Mutating a minibinder against a PRISE-like Rossmann-fold protein

The target is a PRISE-like Rossmann-fold domain-containing protein from Alphaproteobacteria.

Target sequence: MADRTALVIGPTGAIGTALVQALHRAGSWGILGMSRTPPSTGQGFRHLAADLMDPASIGSALAEAPPVTHVFYAARAPHGEGGVENVEGNLAMLTNVVEAVQGPALQHVHLVEGTKWYGVHLGPHRTPAREDDPRHMPPNFYYDQEDYLCAAQRGQAWSWSSSRPNVVCDFAPERARNLTTVIGAWGAICRELGVPFDFPGTATGFDTLTEVTDATHLAEAVLWLATQPAGQNRAFNITNGDAFRWRYMWPRLADMLGVRCGEPRNIRLAEWMADKGPVWDRITARHGLEPRPLHSVALWEFGDFVFRQDWDLLSDLTRLRQTGFAGSVDTSRMFADHFAAYRKARILPVPDAAP

Starting binder sequence: MRLRRLDLDDDSDDELTDEELRELLAQAKEASESGDSELMRRYAYYYNTKNAGRWSPENPDYDPDEYKRRGTTPEYRELRQVFSKFFN

In silico complex, binder last:
């Protein structure tokens, strides 16, 4: 008998997938995943089909499942990437889930947020970012979601937590919105064309501090927070913890990818890559990769978002460390491991061993 | 001209007046058109940190209706669009 039943909302996204895997590694969890449509492949969870904008559909889906003890909320309303804030949709979706799982079995609700909380999508903000830093001028749907969650928790036996990762990196063969594949596909295309692996951001951004978040590390920290008293009723920054500068990381990435390291060039990847589908088809044929259109491998607009940030990006991790969470990540090793996994899956090419 | 009324080194959490907001918007648009990345970073930092503290429910002066109304005025919306377009 599993005393704990996890409900992962958005179970096929980068963070949701990592959460399902962390729950499996921990063992002794019933794992439910909620989304509108079943995943195309087995994901290691029992799928509950529901429309998060339809409370009745959520209730019907949950009626056939064991009582939920832990919610891991990793979903966004349909237009979460642009500059357009869907406050009403994102708030309603979270509210509908939380109201549907209320009951004596509920122990914890975790809300995945991000450094968008600090205004990173609008430009520089205070760094190191602290969880108690003042809010930027709304709208920001994370503010509405966390305020709701805090209010809904008052007087209840269950607790909440939230996580604020920076750029999430993963081995995620079904998703293009992943810095790892943006970098890996960029390097592979540069190598095929015989051009240097230029850093596509600015010279300023090449030299500022930055950080990323390994999806596995994020999921392990989230599971820790959801199961420890120190994680109750607070928000937490979660990043790899080894802030770096692209100037020193980029040559290492070039070496991993077997491509000549270039210089900062301030390239709009979405524009540069617009006609590179045939180049990718050639790479696919030459290296025996699984056939995939380039746009399904890497979302270039996400790369542009990341590489055009040319100010310091640094999160204070003191709060997380004080909970006793011991995990840390070497970001260079993270990229190497991710590239190795993508090569094994035949999604990215193995670099040629001989000149 | 009126483009020099903002004190970008002011670290108070005082709310921008309507006049200050219009000045920030005008200056950010000019800096964006000229490609002055250093000024744009200063303006965005100022925007991201001004009015701090007021938007917390723990503030006794917090008014959730003003919070929503204030953030959706045309000037604030346009300013966010200027920053988002420049930095993305």
């Amino acid at each position: 008998m599993a005393d704990r039943t996890a409900l992962v909302i958005g179970p096929t996204g980068a963070i949701g997938t990592a959460l399902v895997q962390a729950l499996h590694r921990a063992g002794s969890w019933g794992i439910l995943g909620m989304s509108r449509t079943p995943p195309s492949t087995g994901q290691g969870f029992r799928h509950l089909a529901a429309d998060l904008m339809d409370p009745a559909s959520i209730g019907s889906a949950l009626a056939e499942a064991p009582p939920v003890t832990h919610v891991f909320y990793a979903a966004r309303a349909p237009h979460g990437e642009g500059g357009v804030e869907n406050v009403e949709g994102n708030l309603a979706m979270l509210t509908n889930v939380v109201e549907a799982v209320q009951g004596p079995a509920l122990q914890h609700v975790h809300l995945v947020e991000g450094t968008k909380w600090y205004g990173v999508h609008l430009g520089p903000h205070r760094t190191p970012a602290r969880e108690d830093d003042p809010r930027h001028m709304p709208p920001n749907f994370y503010y509405d979601q966390e305020d709701y969650l805090c209010a809904a928790q008052r007087g209840q036996a269950w607790s909440w937590s939230s996580s604020r990762p920076n750029v999430v990196c993963d081995f995620a063969p079904e998703r293009a919105r992943n810095l790892t594949t943006v970098i890996g596909a960029w390097g592979a295309i540069c190598r095929e064309l015989g051009v240097p692996f230029d850093f596509p951001g600015t010279a300023t951004g090449f030299d500022t501090l930055t950080e990323v978040t390994d999806a596995t590390h994020l999921a392990e920290a989230v599971l820790w927070l959801a199961t420890q008293p120190a994680g109750q009723n607070r928000a937490f920054n979660i990043t790899n913890g080894d802030a770096f500068r692209w100037r020193y990381m980029w040559p290492r990435l070039a070496d991993m990818l077997g491509v000549r390291c270039g210089e900062p060039r301030n390239i709009r990847l979405a524009e540069w890559m617009a006609d590179k589908g045939p180049v990718w088809d050639r790479i696919t044929a030459r290296h025996g990769l699984e056939p995939r259109p380039l746009h399904s491998v890497a979302l270039w607009e996400f790369g542009d978002f990341v590489f055009r940030q040319d100010w310091d990006l640094l999160s204070d991790l003191t709060r997380l460390r004080q909970t006793g969470f011991a995990g840390s990540v070497d970001t260079s090793r993270m990229f190497a491991d991710h590239f190795a996994a993508y090569r094994k899956a035949r999604i990215l090419p193995v670099p040629d061993a001989a000149p | 001209m009126r483009l020099r009324r903002l004190d970008l080194d002011d670290d108070s959490d005082d709310e921008l007046t309507d006049e200050e907001l219009r000045e920030l918007l005008a200056q950010a648009k000019e800096a964006s058109e000229s490609g002055d990345s250093e000024l744009m970073r200063r303006y965005a930092y100022y925007y991201n940190t001004k009015n701090a503290g007021r938007w917390s429910p723990e503030n006794p002066d917090y008014d959730p209706d003003e919070y929503k109304r204030r953030g959706t005025t045309p000037e604030y919306r346009e300013l966010r669009q200027v920053f988002s377009k420049f930095f993305n």

Every structure and every effect on binding described here comes from computation, not experiment.

Problem: What happens when the binder takes Y45S and Y47W in helix 2, with F87L in helix 4?

Solution: Predicted affinity falls sharply. The original rings cover target residues L122 through H125, M137 and W311. Shrinking two and enlarging the other may spoil that fit, but the modelled complex is too uncertain to tell.

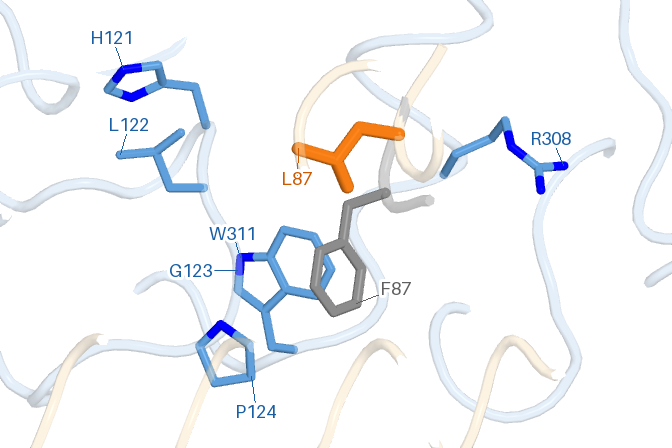
Binder mutation F87L near target L122, G123 and W311, with the old side chain gray, the new one orange and target residues blue. In every panel, a dashed line is a polar contact in that particular model; some don't hold up in repeat predictions, and the text doesn't count them.

Problem: How do Y45N, F87Y and helix 3's Y67F compare with the starting baseline?

Solution: They are predicted to be tolerated, without gain. As the binder shifts, N45 only grazes target P124, while F67 adds target R135 and Y143, and Y87 adds P124. These changes may offset one another. The baseline stays.

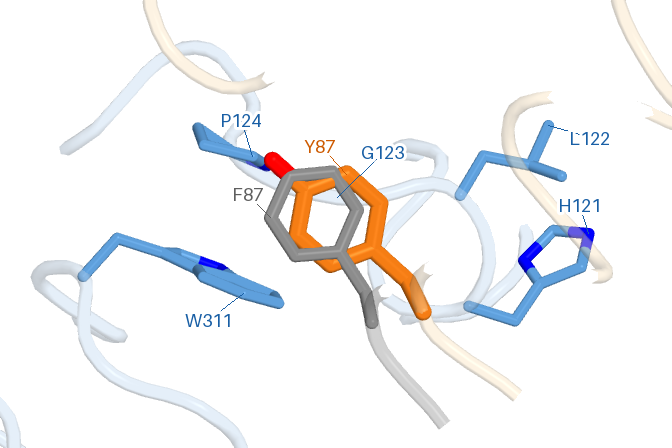
F87Y near target L122, P124 and W311.

Problem: What about N48Q in helix 2, with Y76M and K85D in helix 4?

Solution: Predicted affinity holds level. Binder N48 hydrogen-bonds to the target backbone at G119, G123 and P124; the longer glutamine bonds to the R126 backbone instead. M76 keeps target M137 and adds P138, while position 85 makes no lasting contact either way.

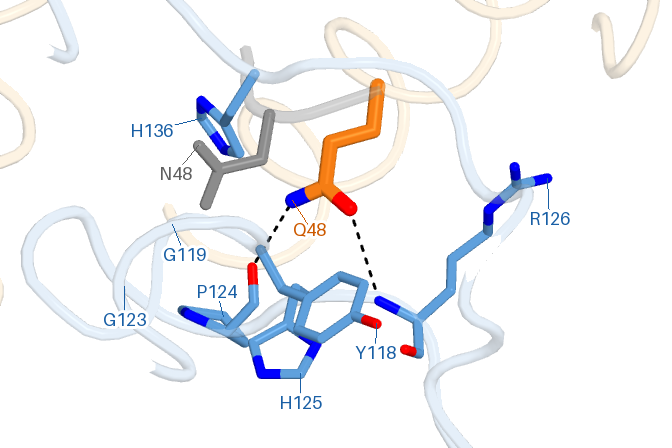
N48Q near target P124, H125 and R126.

Problem: Suppose Y47V is paired with Y67W?

Solution: The prediction hardly moves. The small valine keeps target M137 but loses L122. The tryptophan spreads over target R135, P138 and Y143 and hydrogen-bonds to the H136 backbone, perhaps compensating.

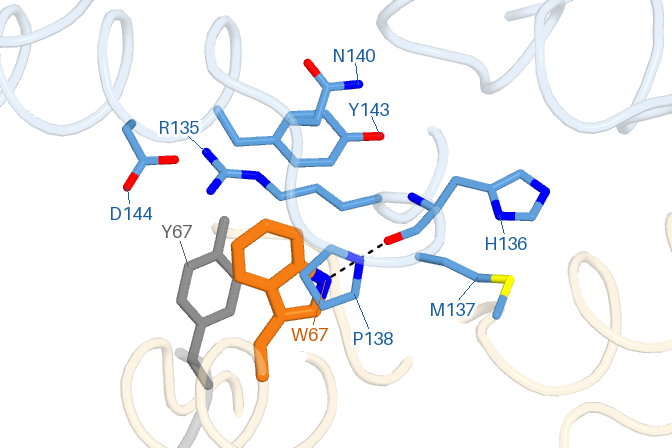
Y67W near target R135, H136, P138 and Y143.

Problem: How does a candidate fare with Y47F, the loop mutation G53L, and R80E in helix 4?

Solution: It is predicted to bind more weakly. F47 loses target L122, and L53 meets target P134. E80 gives up arginine's hydrogen bond to the target P138 backbone and brings a negative charge near target E85, making repulsion a plausible cause.

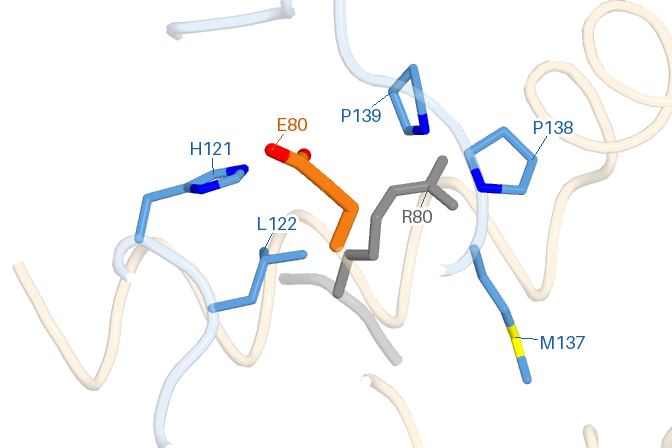
R80E near target L122, P138 and P139.

Problem: And if Y47F accompanies N48Y?

Solution: The candidate comes out even in the prediction. F47 retains target M137, while Y48 trades hydrogen bonds to the target backbone for contact along H125, R126 and H136. Those bonds appear replaceable, and Y47F looks less responsible for the previous decline.

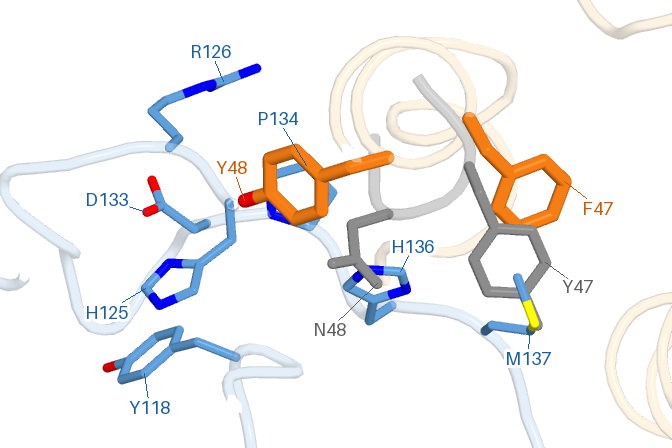
N48Y and Y47F near target H125, R126, H136 and M137.

Problem: What follows from N48S, R80F and, in the loop after helix 2, N51L?

Solution: Together they are predicted to improve binding. S48 touches only target H125. L51 reaches target P134, R135 and H136, where asparagine met M137. F80 nestles among target H121, L122, M137, P138 and P139, a largely nonpolar patch that should suit a ring better than a charge. No single mutation can claim the credit, and all three enter the new baseline.

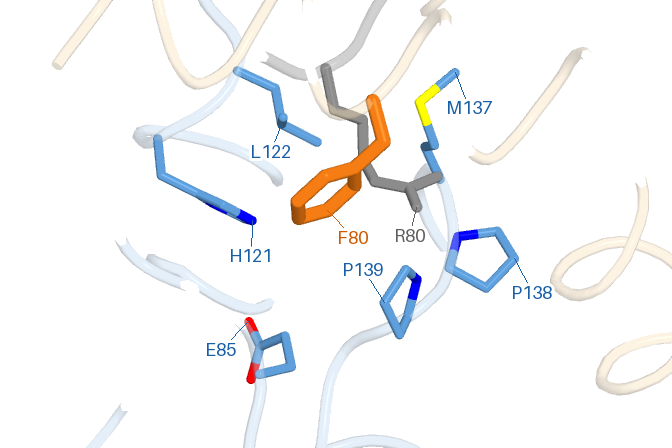
R80F near target H121, L122, M137 and P139.

Problem: On this baseline, what do Y45F and the helix 4 pair L79F and F80L do?

Solution: They are predicted to impair binding severely. F45 loses target R126, and F79 touches target M137 just as leucine did. L80 keeps target L122 and P139 but loses H121, M137 and P138, suggesting that it underfills the patch.

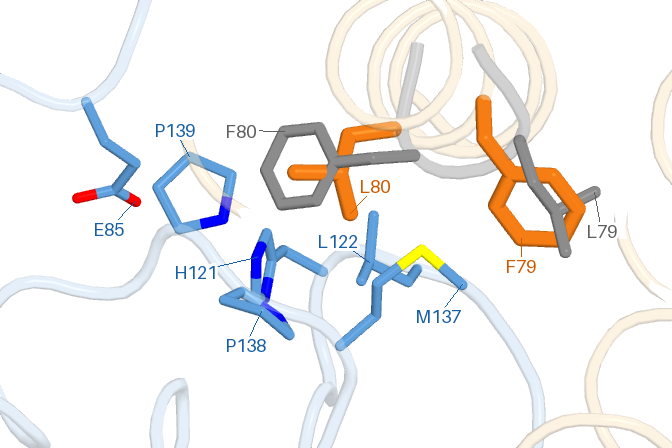
F80L and L79F near target L122, M137 and P139.

Problem: Consider the loop mutation P57R with Y67A and F80Y. Which way does it go?

Solution: The candidate comes out behind in the prediction. R57 forms a salt bridge with target E146 but approaches the likewise positive R135. Alanine leaves little of Y67's contact with target R135, P138 and Y143, and Y80 loses target H121. Any of these could contribute.

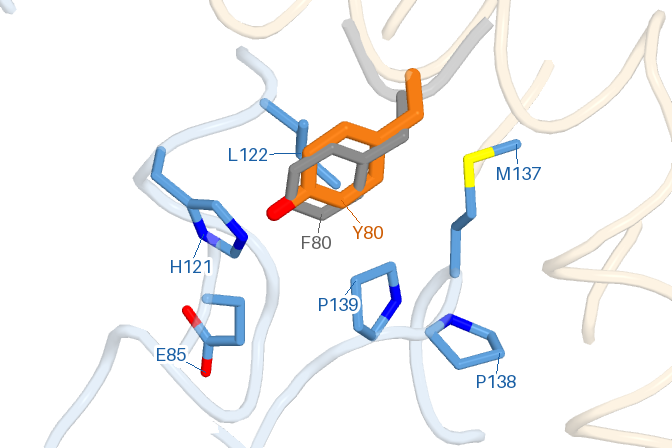
F80Y near target H121, L122, M137 and P138.

Problem: What of R41F in helix 2, S56F in the loop and S84T in helix 4?

Solution: Predicted affinity drops steeply. F41 lies against target P124 and W311 but cannot replace arginine's salt bridge with D310. F56 loses serine's hydrogen bond to the target D132 backbone and sits against acidic D132 and D133. T84's contact with target L122 apparently cannot make up for these polar losses.

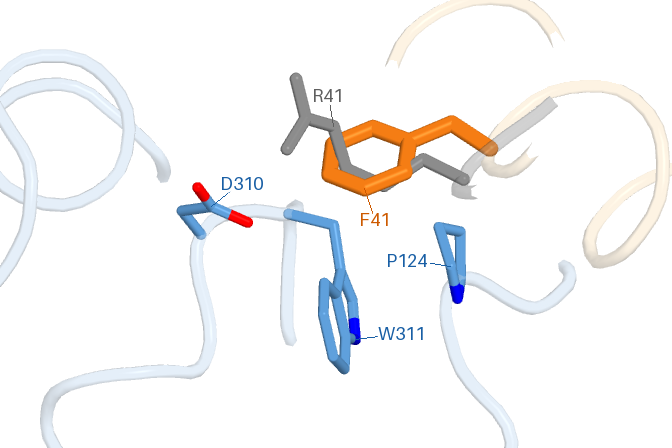
R41F near target P124, D310 and W311.

Problem: What results from G53S and W55L, both in the loop?

Solution: This candidate is predicted to bind more tightly. S53 has no persistent target contact. L55 preserves the backbone-to-backbone hydrogen bond with target R135 and adds nonpolar contact with P134. That may explain the gain, though serine could also influence the loop's shape. Both mutations join the baseline.

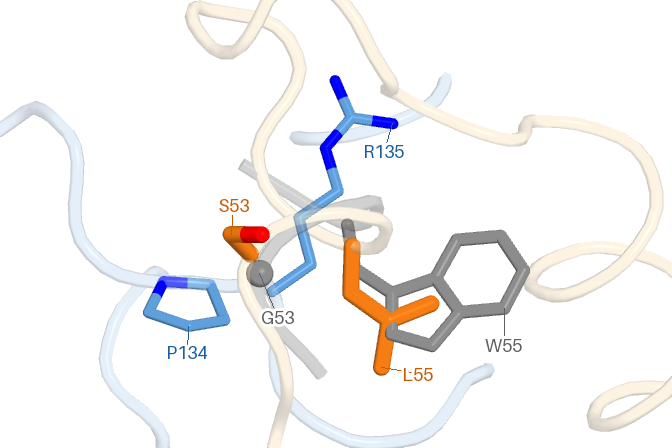
W55L and G53S near target P134 and R135.

Problem: Next come L55F and E58D in the loop, with Y67F. What changes?

Solution: Predicted affinity is about the same, so the baseline remains. F55 keeps the backbone bond to target R135 but loses P134, and D58 loses the salt bridge with target R319, so neither lost contact seems essential. F67 matches tyrosine's contacts, suggesting that the ring matters more than the hydroxyl.

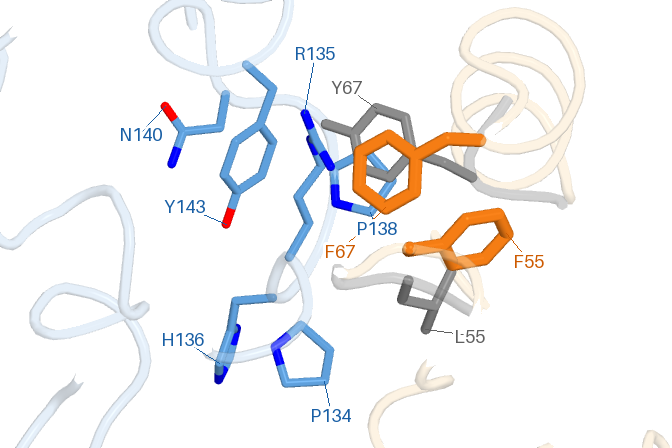
Y67F and L55F near target P134, R135, P138 and Y143.

Problem: What if E58D comes with F83H and S84Q in helix 4?

Solution: The combination is predicted to be very damaging. Here D58 keeps the bridge to target R319, H83 still meets target L122 and M137, and Q84 remains peripheral. These contacts hardly explain the drop, although polar histidine may suit those greasy neighbours poorly.

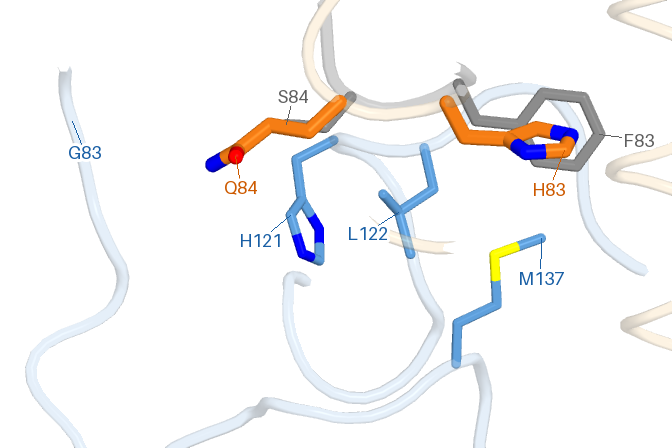
F83H and S84Q near target H121, L122 and M137.

Problem: How do R41V and A44S in helix 2 fare with L55Q?

Solution: They come out far behind in the prediction. V41 loses the salt bridge with target D310, and Q55 loses the backbone bond with target R135. S44 gains a hydrogen bond to the target L122 backbone. Both arginine replacements accompany large declines, which points toward the bridge without isolating it.

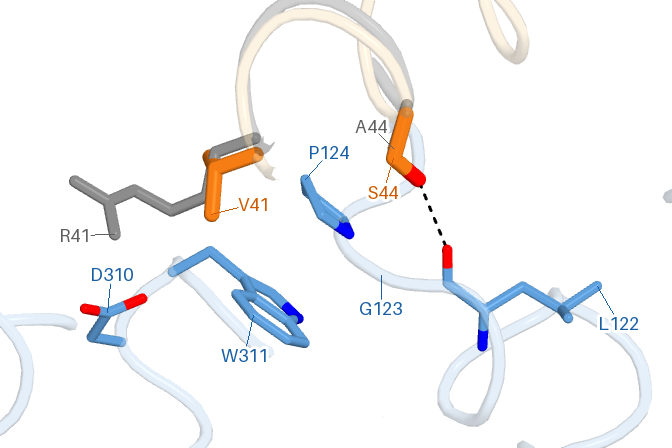
R41V and A44S near target L122, P124, D310 and W311.

Problem: What is the effect of Y45F and T49L in helix 2, plus L51Q?

Solution: Predicted affinity falls. F45 again loses target R126, which L49 touches as threonine did. Polar Q51 lets go of target P134 and only brushes R135, so the loop plausibly loses useful nonpolar contact.

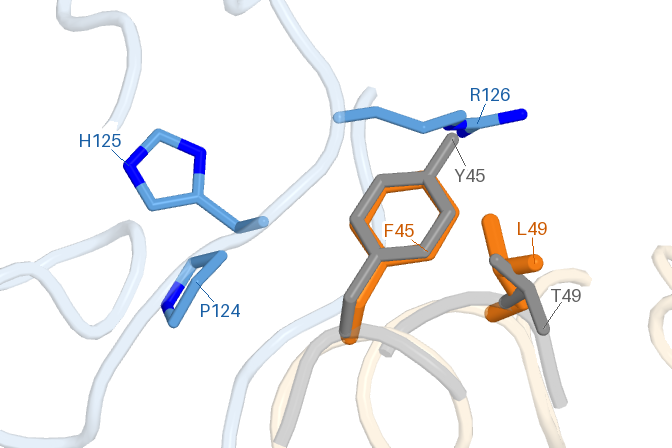
Y45F and T49L near target P124, H125 and R126.

Problem: What happens with L79I, F80L and F87R, all in helix 4?

Solution: Binding is predicted to be much weaker. The baseline residues cover target L122, M137 and W311, among others. Removing both rings and introducing a charge probably disrupts that surface, but no reliable arrangement emerges to confirm it.

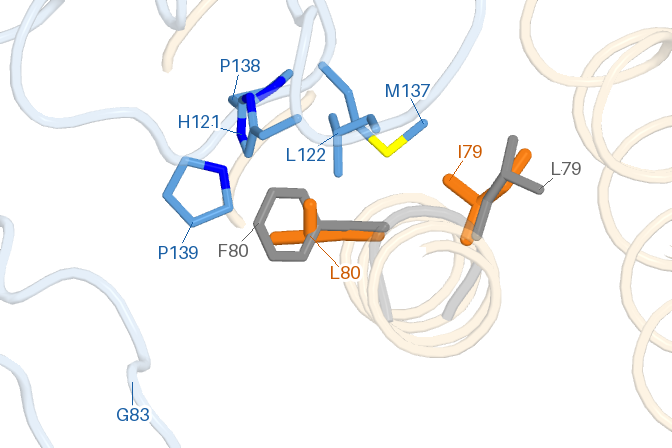
F80L and L79I near target H121, L122, M137 and P139.

The best design carries N48S, N51L, G53S, W55L and R80F. It is predicted to bind far more tightly than the starting binder, with a confidently modelled interface.

Final binder sequence: MRLRRLDLDDDSDDELTDEELRELLAQAKEASESGDSELMRRYAYYYSTKLASRLSPENPDYDPDEYKRRGTTPEYRELFQVFSKFFN

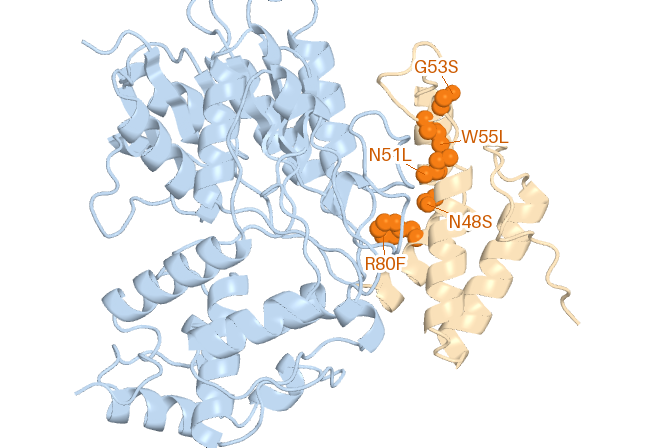
The final complex, with the target pale blue, the binder pale orange and side chains that differ from the start as orange spheres.

What does this target want? Because mutations came in groups, each preference is an inference. The predictions favor a nonpolar face on binder helix 4: phenylalanine at 80 and 83 against target L122 and M137, and an aromatic ring at 87 beside target W311. They also favor binder R41 paired with target D310, tyrosine at 45 along target P124 to R126, and an aromatic ring at 67 near target P138 and Y143. In the binder's loop, leucines at 51 and 55 suit target P134, with the backbone of 55 bonded to target R135.

Binder positions 47 and 48 look permissive. The predictions discourage giving up R41, shrinking the rings at 67, 80 or 87, placing an acid at 80 near target E85, and putting polar side chains at 51, 55 or 83.